# Designing a minibinder against a bacterial SnoaL-like protein

The target was a SnoaL-like domain-containing protein from bacteria.

Target sequence: MTETTARPDFVTKAHDATIEAATHFLETLGRGDMETLMTLWHDDGRLEFPFSPHAQAPVVGIENLRTYFSRTKGYKKPRGFPIKAVHPGADPEWVIIEFHGDLTNTRTGKDYSNEYVVIVQVTNGKVILFREFFDSLKRANEEG

Starting binder sequence: VDEDETLDEFFNRALLDPDLTDEDIAELVKHDPRVRRLFERNGVDVESDEEIEDLIASYAGFLF

Computed backbone of the complex, before any changes:
């Protein structure tokens, strides 16, 4: 088998490792398994929401990430994040993933869905950057 | 709370404080004069427990 028959020519074993780590991270997040999720973050991990309607500052570092996820698990319950596309970067540490997200607002019981693009950097098997883009209008309408 | 602090800035720091519960934040909104004014000038009915809790939830629910 050659790389041209199974995948894009530039995709290497290092790209495959990044894709595996990033998709495992996203699957873990989509199950709502926040304890396992913390083991998948790099200690210097950075979570970003550039399109947040609330001008959210990046969450940087494992202790801040732990605080954030310990809070948020009580407000939204993910029901799954099916992957639509995976786009390996030229640098094998980077991958872009398009996915759909289904969640339930735990306070209202109402379902919420969105479409996402995430830019992920993986270093030494751990996610060090998770930059998430979503439909800000859908997010704002769900919030109020 | 700084008199120039925005609602977004308040929540960005308050939600990262591991010693503040969501109940503690609601108490600040209701009883701390500076936090109360911050919420009032952003159109929040600070006498409504439900409205305060909904706003906290909208910020704390940044998970996607």
């Amino acid at each position: 088998m050659t790389e041209t028959t199974a995948r894009p020519d530039f995709v290497t074993k290092a790209h495959d490792a990044t894709i595996e780590a990033a998709t495992h991270f996203l699957e873990t997040l989509g199950r709502g398994d926040m304890e396992t999720l913390m083991t998948l973050w790099h200690d210097d991990g950075r979570l970003e929401f550039p399109f947040s309607p609330h001008a959210q500052a990046p969450v940087v570092g494992i202790e801040n990430l732990r605080t954030y996820f310990s809070r948020t698990k009580g407000y939204k319950k993910p029901r799954g994040f099916p992957i639509k596309a995976v786009h390996p970067g030229a640098d094998p540490e980077w991958v872009i993933i398009e996915f759909h997200g289904d969640l339930t607002n735990t306070r209202t019981g109402k379902d919420y869905s969105n479409e996402y693009v995430v830019i992920v950097q993986v270093t030494n098997g751990k996610v060090i950057l998770f930059r998430e883009f979503f439909d800000s209008l859908k997010r704002a309408n769900e919030e109020g | 709370v700084d008199e120039d602090e925005t609602l977004d800035e308040f929540f960005n720091r308050a939600l990262l404080d591991p010693d503040l519960t969501d109940e503690d934040i609601a108490e600040l909104v209701k009883h701390d004069p500076r936090v109360r004014r911050l919420f009032e000038r952003n159109g929040v009915d600070v006498e409504s427990d439900e409205e305060i809790e909904d706003l906290i939830a909208s910020y704390a629910g940044f998970l996607f």

All structures and binding effects described here were predicted by computer, not measured in a laboratory.

## The helices facing Arg71 and Tyr75

With L15F and A57K, the binder's predicted hold on the target loosened. In the binder's first helix, Phe15 still lay against the target's Arg71 but lacked the backbone hydrogen bond that Leu15 had made to it. In the fourth helix, Lys57 kept alanine's contacts with the target's Tyr75 and Arg107, though a positive charge beside that arginine may have been unfavorable.

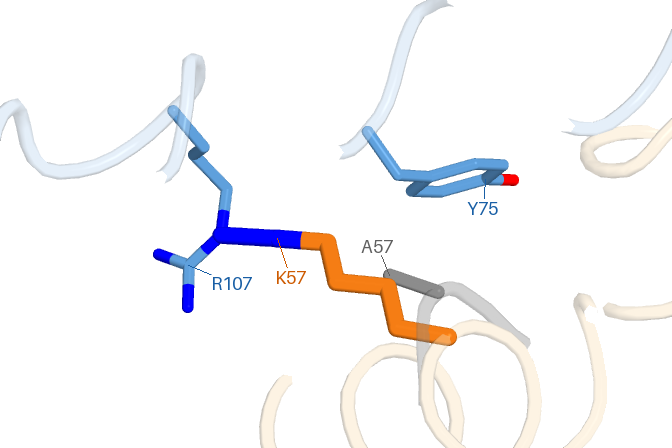
A57K beside the target's Tyr75 and Arg107, with the old side chain in gray, the new one in orange and target residues in blue. Each close-up shows one of several predicted models, with close polar atoms joined by dashes; a bond that most other predictions lack is treated as absent in the text.

Given L16Y and D22V, the binder was expected to bind less strongly. Tyr16 kept leucine's contact with the target's Tyr68 and traded Asn64 for Val59. In the binder's second helix, Asp22 had formed a salt bridge with Arg71 and a hydrogen bond with Tyr75. Valine can make neither, a plausible reason for the decline.

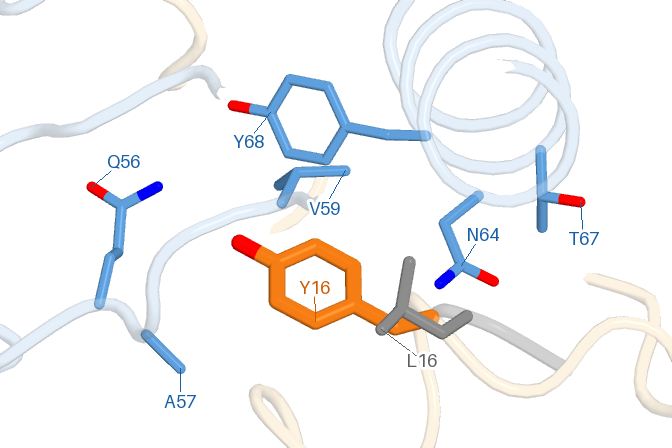
L16Y near the target's Val59, Asn64 and Tyr68.

With N12M and Y59P, predicted binding weakened sharply, and the mutant could not be placed reliably on the target. The binder's Asn12 had hydrogen-bonded to the backbone of the target's Ala57, while its Tyr59 had rested against His54. Methionine lacks asparagine's amide and proline tends to break helices, so either could have been responsible.

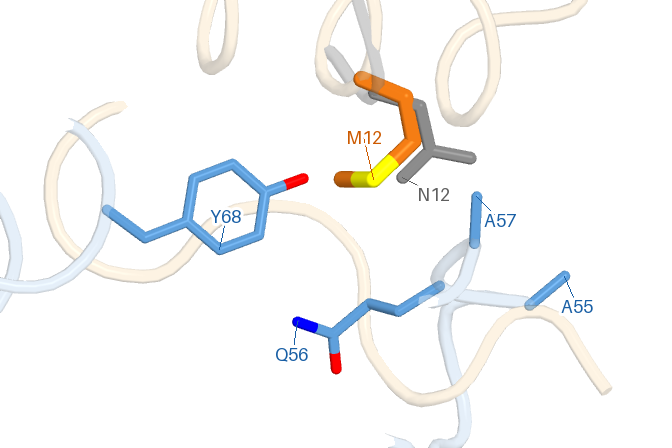
N12M, laid onto the parent's pose, near the target's Ala55, Gln56 and Ala57.

## The C-terminal tail and the first helix

Binding was modelled for D17N and F62E, which neither helped nor hurt appreciably. The binder's loop residue 17 stayed at the fringe of the interface. In its tail, Phe62 had touched the target's Thr72, whereas Glu62 lay against Phe49 and Gln56 and hydrogen-bonded to Ser52. The polar contact may have offset the missing ring.

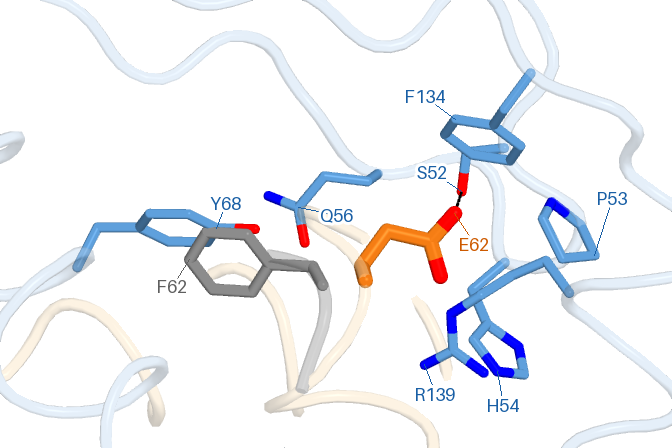
F62E near the target's Ser52, Gln56 and Arg139.

With L15I and E53L, the computed hold was essentially unchanged. The binder's Ile15 preserved the backbone hydrogen bond to the target's Arg71 and added contact with Tyr68, a modest change for a leucine isomer. Position 53, in the fourth helix, only grazed the target with either side chain.

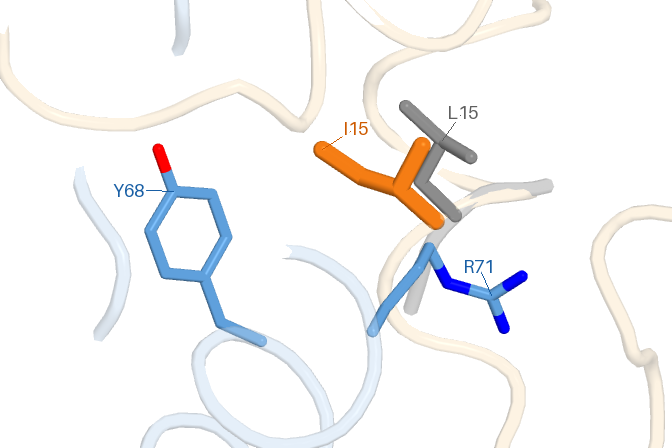
L15I beside the target's Tyr68 and Arg71.

Carrying D8E and F64Y, the binder was predicted to bind about as strongly as the parent sequence. Glu8 drew back from the target's His54. At the binder's tip, Tyr64 kept phenylalanine's hydrophobic neighbors Leu29, Phe81 and Leu103, and exchanged close contact with Tyr116 and Glu132 for a backbone hydrogen bond to Tyr116.

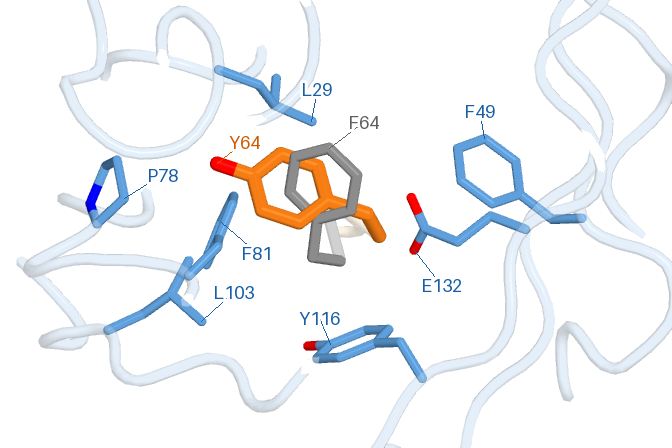
F64Y among the target's Leu29, Phe81, Leu103 and Tyr116.

With L15I and L16F, predicted binding weakened. The binder's Ile15 kept its interactions with Arg71, and Phe16 added the target's Val59 to leucine's contacts, while Phe62 left Thr72. Since L15I had been tolerated in another pairing, and Tyr16 had also appeared in a poorer mutant, an aromatic ring may be too bulky at position 16.

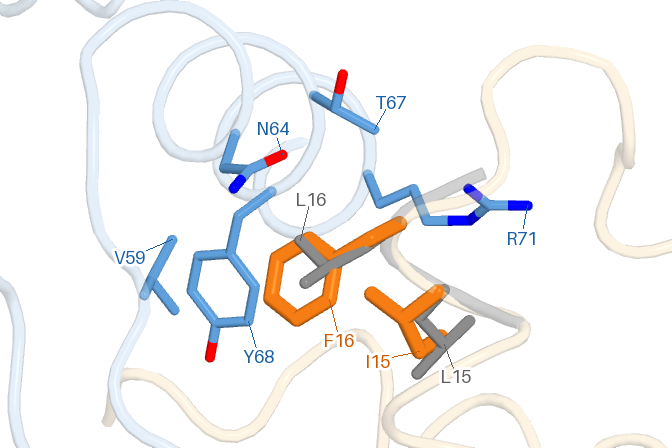
L16F and L15I against the target's Val59, Asn64, Tyr68 and Arg71.

When binding was computed for N12Q and F62E, the pair made little difference. The longer Gln12 hydrogen-bonded to the backbone of the target's Ala55 instead of Ala57. The binder's Glu62 again left Thr72 for Ser52, this time adding a salt bridge to Arg139, which suggested that this patch could accommodate an acid.

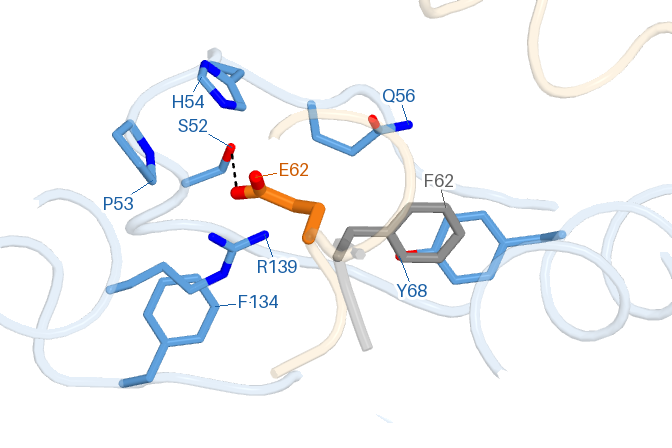
F62E with the target's Ser52, Gln56 and Arg139.

## The fourth helix and its neighboring loops

With L20V, D54M, G61Q and F64Y, the modelled hold loosened. The binder's Val20 kept its backbone hydrogen bond to Arg71, Gln61 gained hydrogen bonds to the target's Lys76 and Arg139, and Tyr64 stayed near Leu29 while leaving Tyr116 and Glu132. Met54, however, could not reproduce aspartate's salt bridge with Arg107, a loss that may have outweighed the gains.

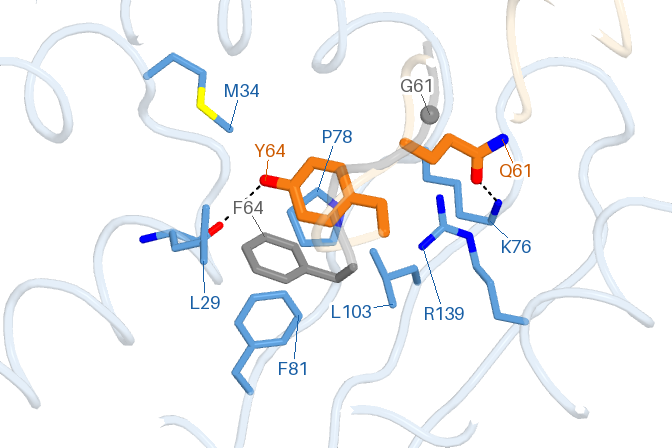
F64Y and G61Q near the target's Leu29, Lys76, Phe81 and Arg139.

Edited with L16A, L20F, D54E and F62L, the binder was expected to bind less strongly, and no dependable arrangement of the complex emerged. Alanine shortened a side chain that had reached the target's Asn64 and Tyr68, and the other substitutions altered residues that had met Arg71, Arg107 and Thr72. The cause could not be singled out.

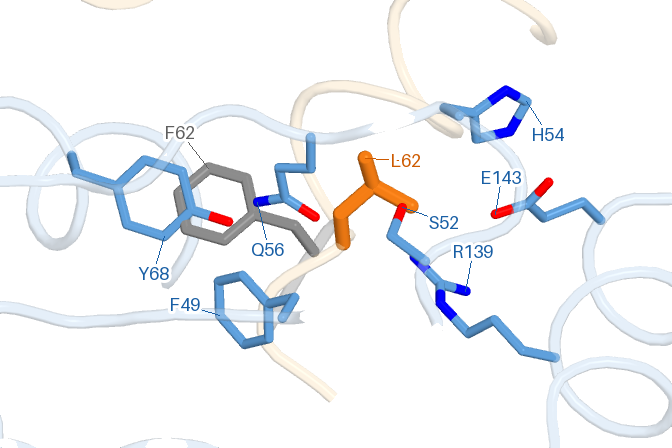
F62L with the target's Phe49, Ser52, Tyr68 and Arg139.

With A60F and G61S, predicted binding improved, and this mutant became the parent sequence. Ala60 had touched the target's Tyr75, and the larger Phe60 reached Arg71 too, whose flat, charged end suits an aromatic partner. Ser61 hydrogen-bonded to Lys76, which glycine had only brushed. Either or both could have helped.

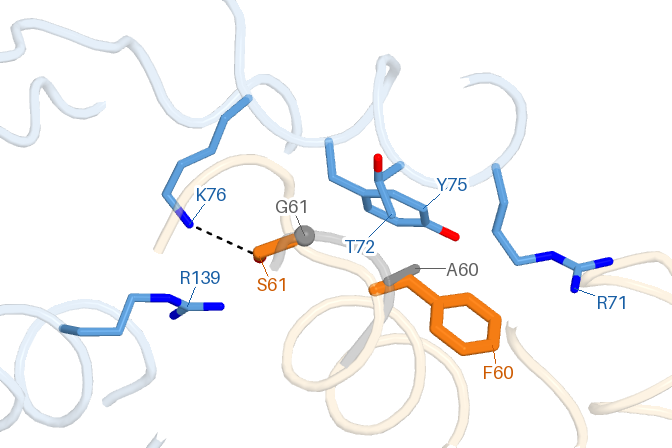
G61S and A60F beside the target's Arg71, Tyr75 and Lys76.

## The tail between the hydrophobic pocket and Arg139

Binding was modelled for D8L and F64L, which hurt it. Leu8 kept aspartate's contact with the target's His54. Phe64 was only loosely engaged in this parent, and Leu64 made closer contact with Phe81, Leu103 and Tyr116. That gain does not explain the result, but the binder's Asn12 lost its hydrogen bonds to the backbone of Ala55 and Ala57, which may have mattered more.

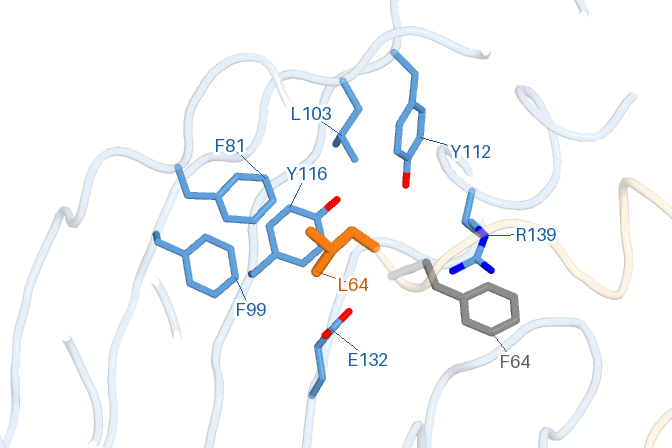
F64L among the target's Phe81, Leu103, Tyr112 and Tyr116.

With L15F and F62D, the predicted hold loosened greatly. Phe62 had made little contact in this parent, while Asp62 bonded to the target's Ser52 and Arg139. Phe15 kept its backbone bond to Arg71, but both it and the binder's Leu16 lost Tyr68. Both Phe15 mutants fared poorly, casting suspicion on that ring, although the contacts hardly account for so large a drop.

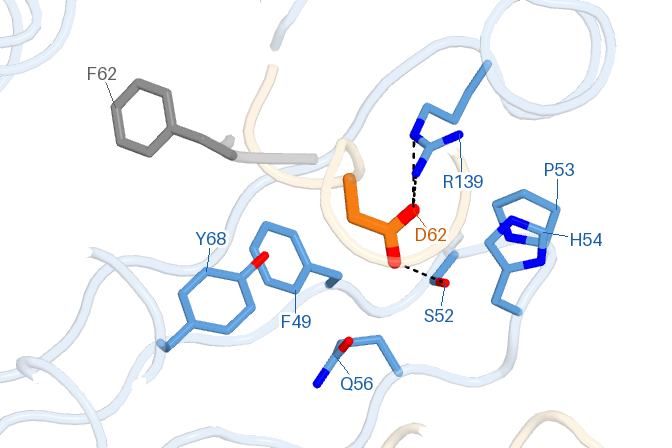
F62D, with the parent laid onto the new pose, near the target's Ser52 and Arg139.

Given A14V, T21S, Y59H and L63M, the binder was predicted to bind more strongly, and all four were carried forward. Val14 kept a backbone hydrogen bond to the target's Arg71, Ser21 remained peripheral, and His59 met His54 as tyrosine had. The clearest change was at position 63: leucine had scarcely reached the target, but flexible methionine nestled among Leu29, Leu47, Phe49, Tyr68 and Phe69. Filling this hydrophobic pocket was the likeliest source of the gain.

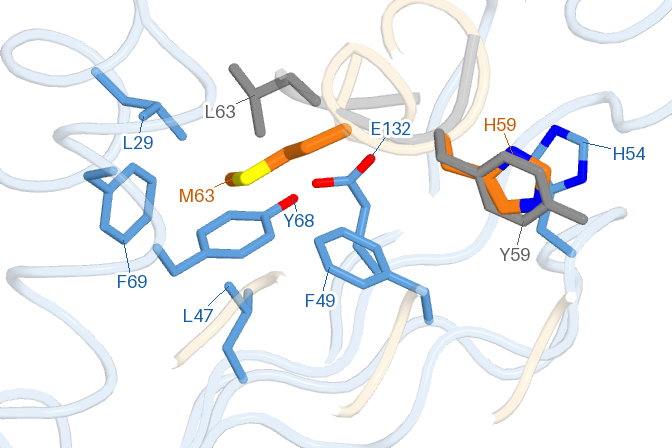
L63M and Y59H with the target's Leu29, Leu47, Phe49, His54 and Phe69.

With S58R and F64E, computed binding improved, giving a new parent sequence. Arg58 retained serine's contacts and added a hydrogen bond to the backbone of the target's Glu142. Phe64 had sat by Leu29, Phe81 and Leu103, but Glu64 lay against Phe49 and Phe134, hydrogen-bonding to Ser52 and forming a salt bridge with Arg139. The binder's Phe62 also gained contact with Thr72, Lys73 and Lys76, so the benefit may have come from rearranging the tail as a whole.

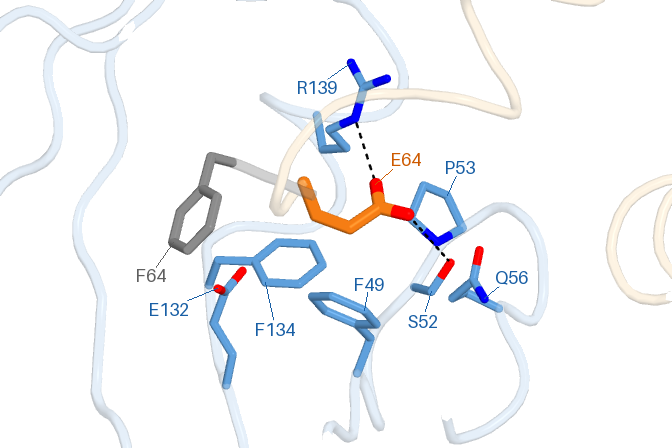
F64E near the target's Phe49, Ser52, Phe134 and Arg139.

Binding was modelled for S61T and F62I, which weakened it. Thr61 kept serine's hydrogen bond to the target's Lys76 and gained a backbone bond to Tyr68, but lost Arg139. Ile62 still touched Leu29, Met34 and Phe69, yet no longer reached Lys73, Pro78 or Leu103, and the binder's Met63 shifted away from Phe49 and Phe69. Two side chains branched close to the backbone may have fitted this stretch poorly.

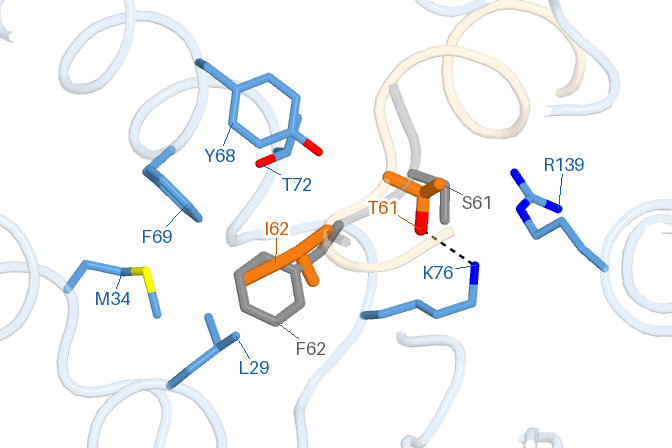
F62I and S61T near the target's Leu29, Met34, Phe69, Lys76 and Arg139.

## What the predictions favor for this target

The best design combined A14V, T21S, S58R, Y59H, A60F, G61S, L63M and F64E. It was predicted to bind far better than the starting sequence, with a confidently modelled interface.

Final binder sequence: VDEDETLDEFFNRVLLDPDLSDEDIAELVKHDPRVRRLFERNGVDVESDEEIEDLIARHFSFME

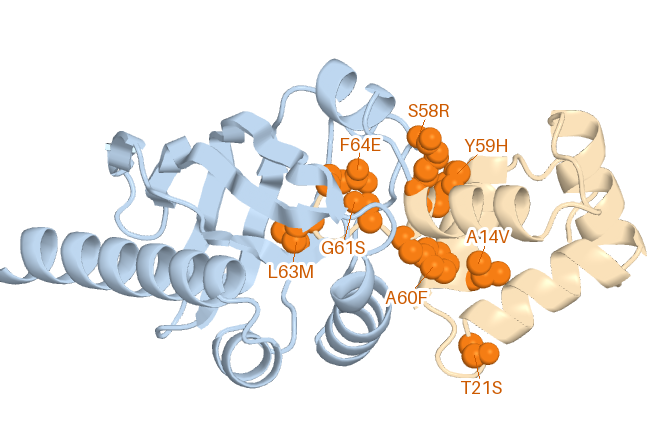
The final complex, with the target in pale blue, the binder in pale orange and substituted side chains as orange spheres.

The predictions favored a binder whose tail combined hydrophobic and polar anchors. Phe62 and Met63 filled the pocket around the target's Leu29 and Phe69, a small hydroxyl side chain at 61 reached Lys76 and Arg139, and an acid at 64 met Ser52 and Arg139. Just upstream, an aromatic at 60 covered Arg71 and Tyr75, and Arg58 reached the backbone of Glu142.

Elsewhere, they favored keeping the binder's Asp22 and Asp54 opposite Arg71 and Arg107, an amide at 12 for the backbone around Ala57, and aliphatic residues at 15 and 16 against Tyr68. They argued against aromatics at 15 or 16, hydrophobic replacements for those two aspartates, proline at 59, and Thr61 paired with Ile62. Because every mutant carried several substitutions, these preferences for individual positions remain inferences.